Scientist: A tryptophan on a loop marks this site on basic phospholipase A2 CM-II from Naja mossambica.

The target sequence is: NLYQFKNMIHCTVPSRPWWHFADYGCYCGRGGKGTAVDDLDRCCQVHDNCYGEAEKLGCWPYLTLYKYECSQGKLTCSGGNNKCAAAVCNCDLVAANCFAGARYIDANYNINLKERCQ

The starting nanobody is: QVQLVESGGGMVQPGGSLRLSCAASGFTENLLAMSWVRRAPGKGPEWVSTIIILVGKISYADSVKGRFTISRDNAKNTLYLQMNSLKPEDTALYYCATLTVEDDKNYIHWGQGTQVTVSS

Predicted complex (target, then binder):
Amino acid sequence: NLYQFKNMIHCTVPSRPWWHFADYGCYCGRGGKGTAVDDLDRCCQVHDNCYGEAEKLGCWPYLTLYKYECSQGKLTCSGGNNKCAAAVCNCDLVAANCFAGARYIDANYNINLKERCQ
Amino acid sequence: QVQLVESGGGMVQPGGSLRLSCAASGFTENLLAMSWVRRAPGKGPEWVSTIIILVGKISYADSVKGRFTISRDNAKNTLYLQMNSLKPEDTALYYCATLTVEDDKNYIHWGQGTQVTVSS
């Protein structure tokens, strides 16, 4: 669920508070259309699409409780997750790792979605 | 401690509109998200829409995009669902749900639901 995703971000990017990823570019947090502004925004675009695929399967990405583990900065989705939990856990795991590898550009935080995300 | 009471359901003709409300009461500290979920006759539950409280992100199921609008009144701690251009397929019991956090644990709270019936 959303709380677990927040904790995954803390696991892979401990140097930044989670809300730095909640209003970034065209896809992180708000938005959901337009051309991604950078690699970090593309991580969020992929995550949004991943949630969309889970929703088509009848899953609830914001509410689904899944089993995962963070050990020394390494995320794993645990065994024993049912179909929806496994799907959503994987969406969140890929995104959290993607955030860790992407450069954060301060100018892309809180951009004007109407002007820049067409 | 969180109590959720839905209202605003009823019978309406195709093409009509209804506004659902979900009044949250009790202690709501660390509220992360509020959602609408519906259950049509003979079907399993279907997610409709979510608002993420701190960042204001809003998401909709494809089946309701462009027709439904989720919103929240911070002062009254009330969640709304404005439903326009209603179709017979929207007939369902509509539930409000919340995701909360207390002491590093998360909880989902559910209301009792409000019935929406769309028929000629």

How do they meet?

Colleague: All the structures and outcomes here are computed, with each modelled interface scored and nothing measured. That tryptophan, target W60, lies against the binder's framework residues V37, P45, W47 and W110. CDR2 covers target L2, W18, A22 and Y62 and reaches G29 and D48. CDR1 meets target Y3, while CDR3 meets N1, Y3 and L63.

Scientist: With that nanobody as the template, what does D104I do in CDR3?

Colleague: Predicted affinity is about the same. Either side chain only grazes target Y3. New contacts elsewhere with target W18 and R30 may offset losses at N1, Y3 and W60.

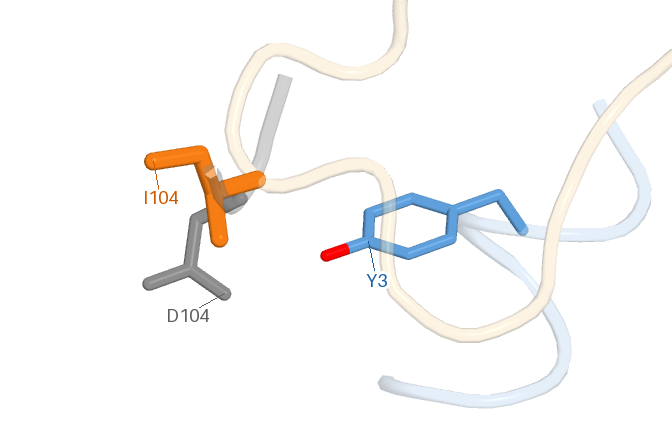
D104I is shown by target Y3, with the old side chain gray, the new one orange and target residues blue. Dashes in these pictures mark polar contacts in a single prediction; a bond that most other predictions lack is treated as absent in the text.

Scientist: And S35D, in CDR1?

Colleague: It is inferior by the score. The serine sits at the edge of target L63, where a charge may be unwelcome, but the variant cannot be placed reliably.

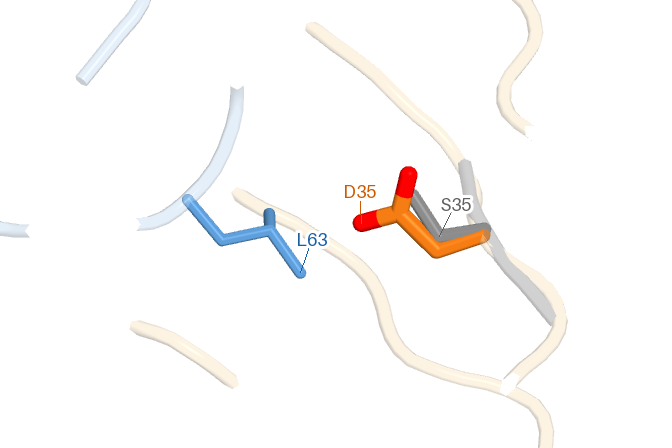
S35D is laid onto the template's pose beside target L63.

Scientist: What about N106M in CDR3?

Colleague: Predicted affinity is lower. The asparagine hydrogen-bonds to target N1 and rests on Y3. Methionine probably gives up that bond, though its pose is uncertain.

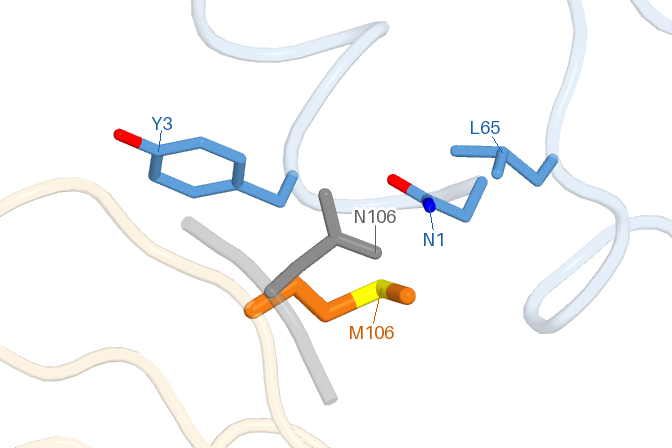
N106M appears with target N1, Y3 and L65.

Scientist: Suppose CDR2 takes V55F+K57S+S59V?

Colleague: That step is inferior by the score. In the template, V55 touches target W18 and A22, K57 bonds to target D48 and the G29 backbone, and S59 hydrogen-bonds to target Y62. Losing polar partners could matter, but no dependable structure emerges and no single mutation can be blamed.

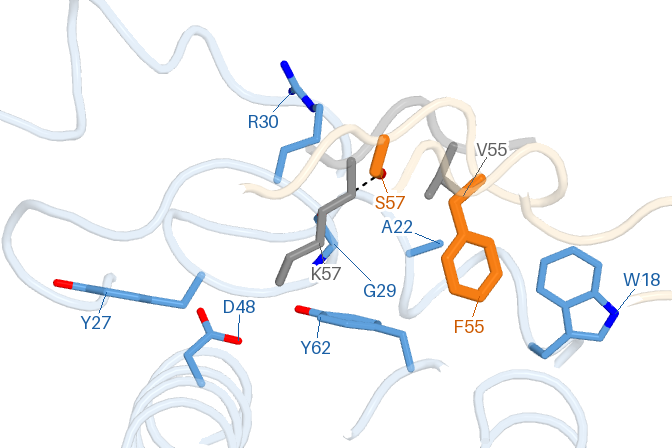
K57S and V55F are shown with target W18, A22, G29 and D48.

Scientist: How does I108F fare?

Colleague: It has lower predicted affinity. This CDR3 isoleucine leans on target L63. A ring may fit less well there, although the new contacts are unresolved.

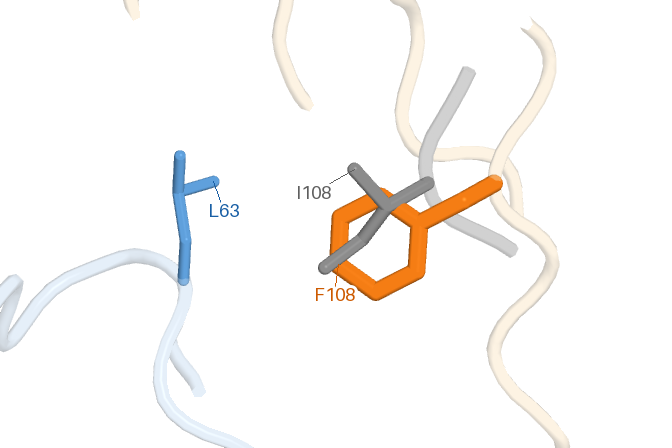
I108F is drawn beside target L63.

Scientist: And S35I+L99Q+V101M?

Colleague: By the score, it is inferior. Binder S35 skims target L63, while L99 and V101 contact target N1 and Y3 respectively. Without a trustworthy pose, the cause stays open.

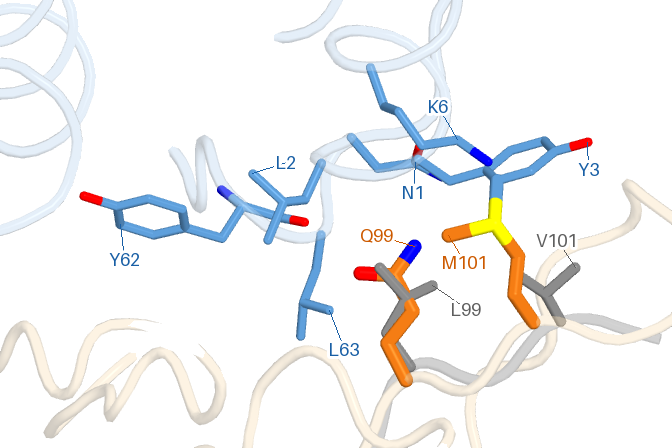
L99Q and V101M appear with target N1, L2 and Y3.

Scientist: What happens with L32Y+L54Y+V55I?

Colleague: Predicted affinity hardly moves, so the template stays. The tyrosines keep the leucines' partners, target Y3 for position 32 and W18 for 54. Binder I55 keeps target A22 but loses W18, and binder N106 slips off target Y3.

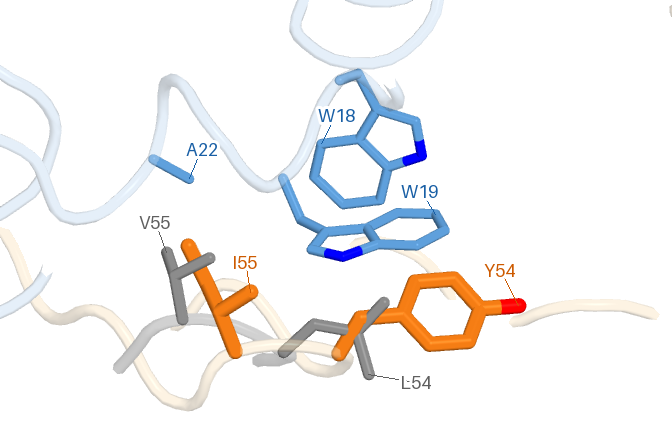
V55I and L54Y are shown with target W18, W19 and A22.

Scientist: What does D104R give?

Colleague: Lower predicted affinity. The aspartate's faint contact with target Y3 doesn't explain it, and the variant's placement is unclear. Since isoleucine is tolerated, adding positive charge against a basic target may be the trouble.

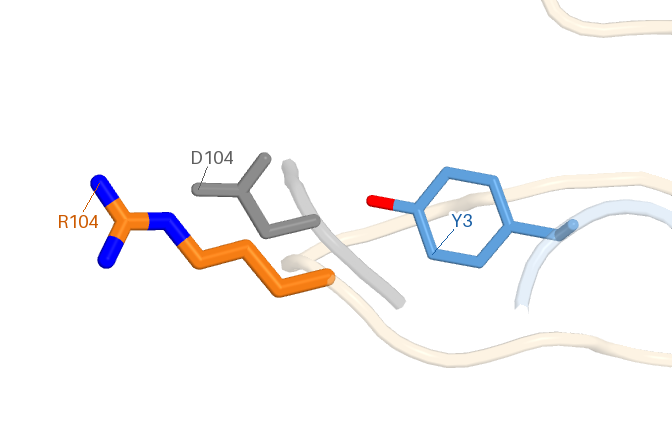
D104R is overlaid on the template's pose near target Y3.

Scientist: And A33V in CDR1?

Colleague: Predicted affinity is higher, and this becomes the template. Alanine scarcely reaches target L2, whereas valine nestles against both L2 and Y62. Its extra methyl groups seem to fill a hydrophobic gap.

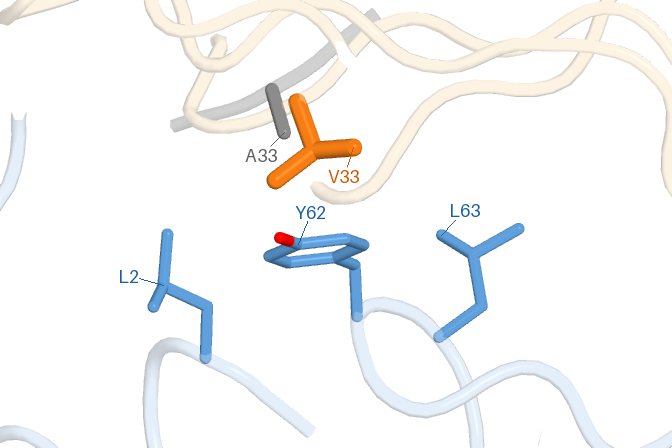
A33V appears with target L2, Y62 and L63.

Scientist: From there, what about T50F+I52F+I108V?

Colleague: It is far inferior by the score. Binder T50 and I52 share target Y62, I52 also meets target L2, and I108 meets target L63. Two rings might crowd the tyrosine, but the pose is unreliable and the mutations' effects are entangled.

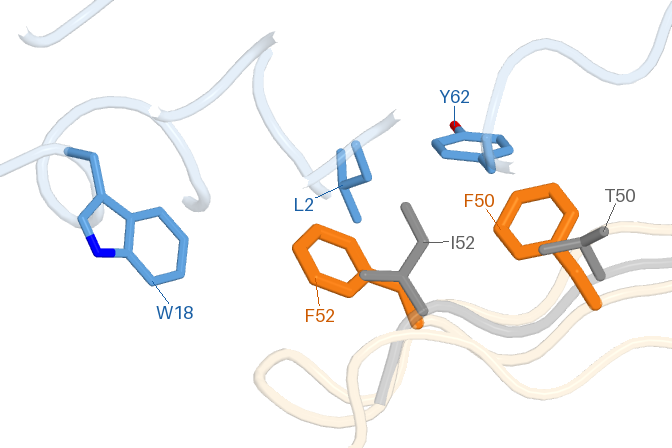
I52F and T50F are drawn with target L2, W18 and Y62.

Scientist: How does N106S compare?

Colleague: It is superior by the score and joins the template. Serine keeps both the hydrogen bond to target N1 and the packing against Y3. Unchanged partners don't explain the gain, though a compact polar group may suit a spot where methionine fares poorly.

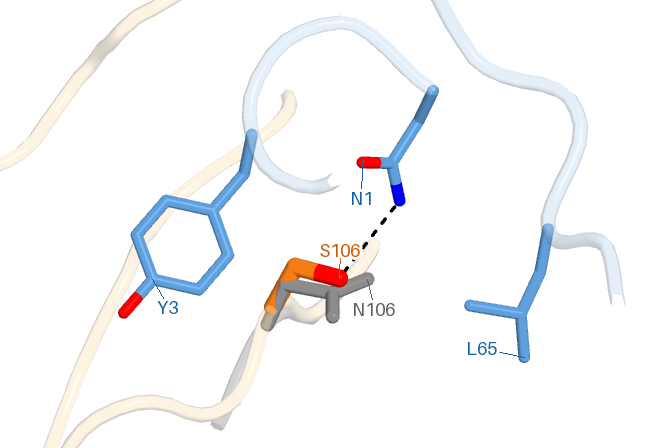
N106S is shown with target N1, Y3 and L65.

Scientist: And I52V+V55T+K105F?

Colleague: Predicted affinity is much higher, so all three are carried forward. Binder V52 retains target L2 and Y62. Threonine at 55 keeps valine's contact with target A22 and adds packing and a backbone hydrogen bond at G29, plausibly because it offers a hydroxyl on a similar shape. Binder K105 has no stable partner, and F105 just brushes target Y3, though shedding positive charge might help. The credit cannot be divided.

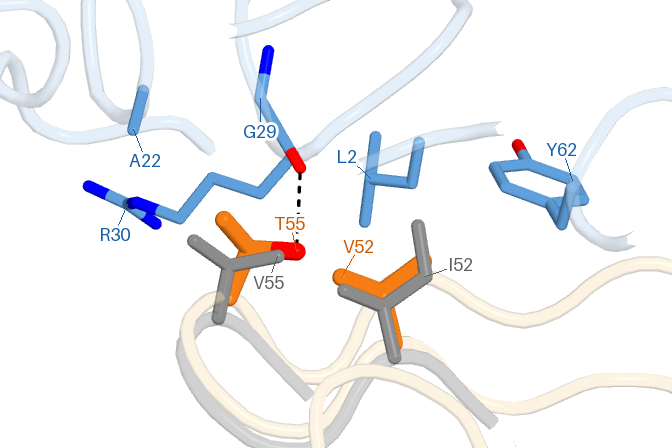
V55T and I52V appear with target L2, A22, G29 and Y62.

Scientist: What comes of S35I+T55D+K57Y?

Colleague: Much lower predicted affinity. Binder I35 settles more firmly on target L63, D55 lies against target G29 and R30, and Y57 against target G29 and Y62. But the salt bridge to target D48, the G29 hydrogen bond and the A22 contact disappear, which probably outweighs the new packing.

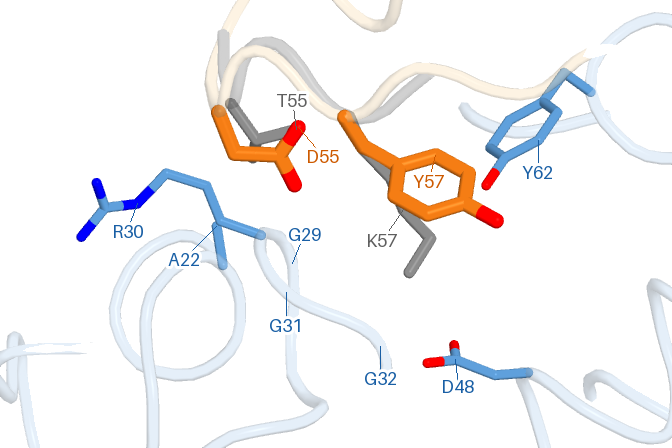
K57Y and T55D are shown with target G29, R30, D48 and Y62.

Scientist: And T50F alone?

Colleague: By the score, it is far inferior. Phenylalanine contacts target Y62 as threonine does, but binder T55 loses its hydrogen bond to target G29. The added bulk may shift CDR2.

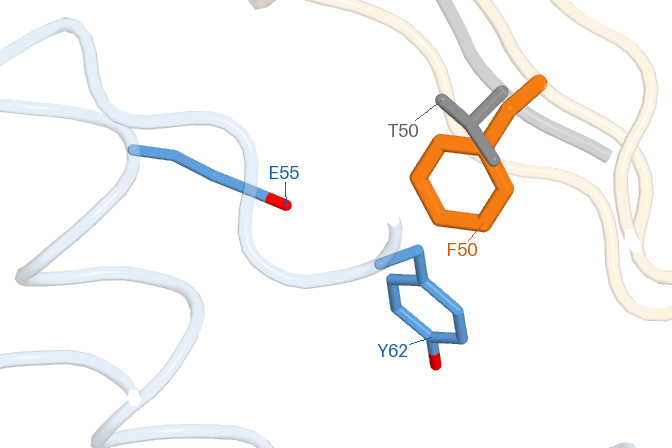
T50F is drawn with target E55 and Y62.

Scientist: What about V52A+L99F+S106V?

Colleague: Predicted affinity is far lower. In the template, V52 contacts target L2 and Y62, L99 contacts target N1 and L2, and S106 hydrogen-bonds to target N1. This step trims one side chain, enlarges another and removes a hydroxyl. Any could contribute, and the resulting pose is uncertain.

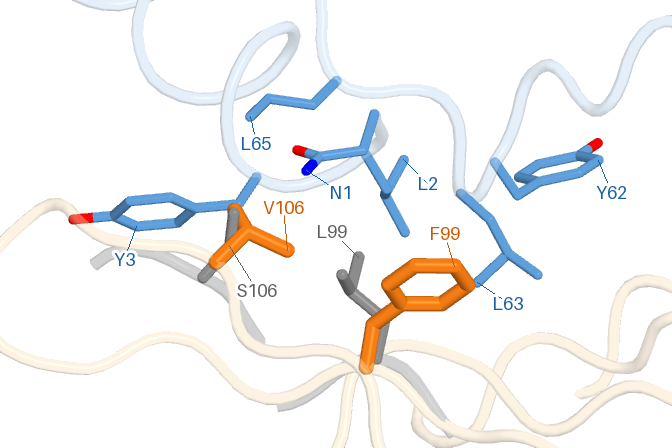
L99F and S106V are laid onto the template's pose near target N1, L2 and Y3.

Scientist: How about S35G+S59G+V101T?

Colleague: That is inferior by the score. The glycines drop light contacts, with target L63 at position 35 and Y62 at 59, while T101 stays on target Y3. Binder T50 trades target Y62 for L63, which binder I108 loses. Glycine's flexibility may loosen the surface, but this step doesn't isolate that.

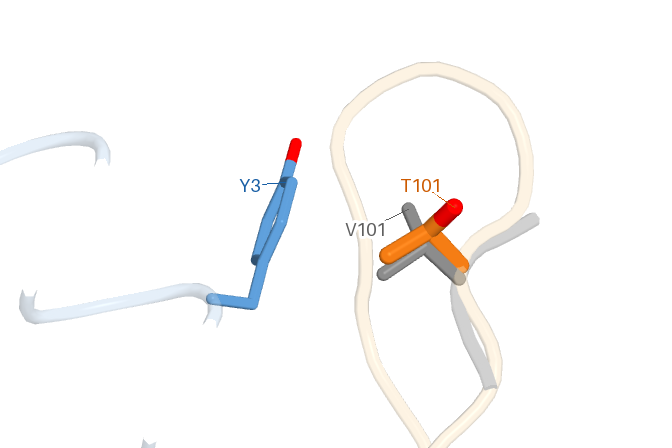
V101T appears beside target Y3.

Scientist: And L99V?

Colleague: It is about level by the score, so the template keeps leucine. Valine contacts target L63 instead of N1 and L2. Binder S35 gains packing with target L63 and S59 a hydrogen bond to target Y62, while binder V33 loses target L2 and S106 loses target Y3. These shifts seem to cancel.

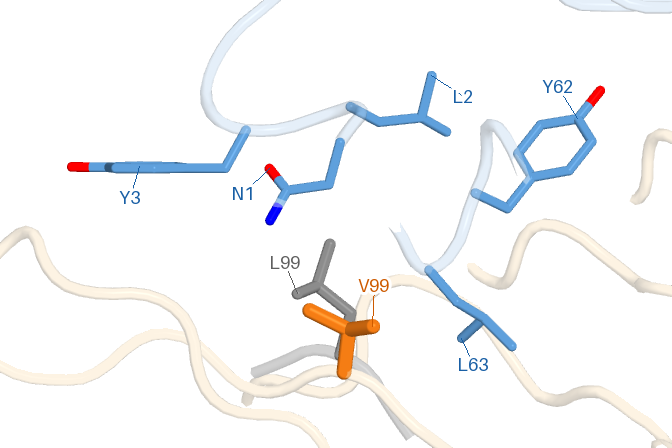
L99V is shown with target N1, L2 and L63.

Scientist: What does S35Y do?

Colleague: Predicted affinity comes out lower. Where serine only skims target L63, tyrosine contacts W60, Y62 and L63 and hydrogen-bonds to the Y62 backbone. However, binder V33 loses target L2, so the ring may gain its contacts at a neighbour's expense.

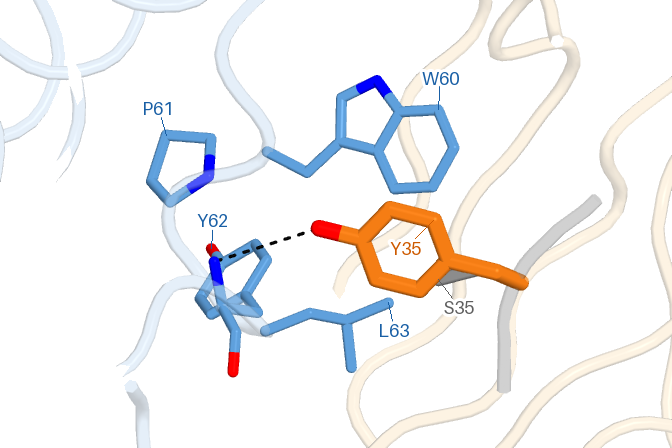
S35Y is drawn with target W60, Y62 and L63.

Scientist: Which design ranks highest overall?

Colleague: The one carrying A33V+I52V+V55T+K105F+N106S, which has a confidently modelled interface and much higher predicted affinity than the start.

Its sequence is: QVQLVESGGGMVQPGGSLRLSCAASGFTENLLVMSWVRRAPGKGPEWVSTIVILTGKISYADSVKGRFTISRDNAKNTLYLQMNSLKPEDTALYYCATLTVEDDFSYIHWGQGTQVTVSS

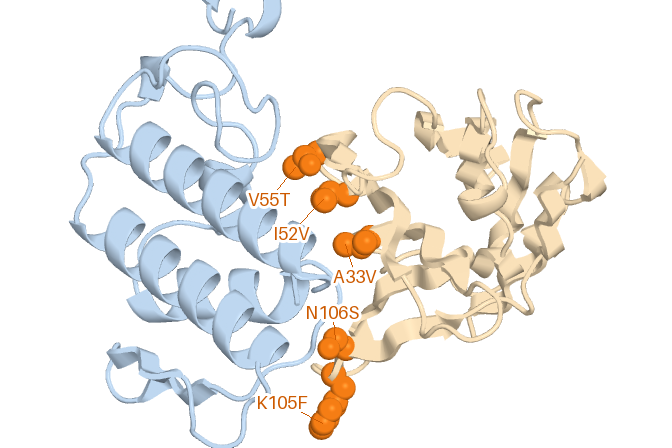
The whole complex shows the target in pale blue and the binder in pale orange, with side chains that differ from the start as orange spheres.

Scientist: So what does this target want from a binder?

Colleague: The predictions favor compact hydrophobic side chains, binder V33 and V52, against target L2 and Y62. Around them, the framework covers target W60, and aliphatic residues at binder 99, 101 and 108 meet the target's N-terminus and L63. They also favor three polar links: binder T55 to the target's G29 backbone, K57 to target D48, and a small S106 to target N1. Support for V52, T55, K57 and F105 comes from combined mutations only.

They disfavor aromatic rings at binder 35, 50 and 108, aspartate at 35, arginine at 104, methionine at 106, and combinations that trade the polar links for extra packing.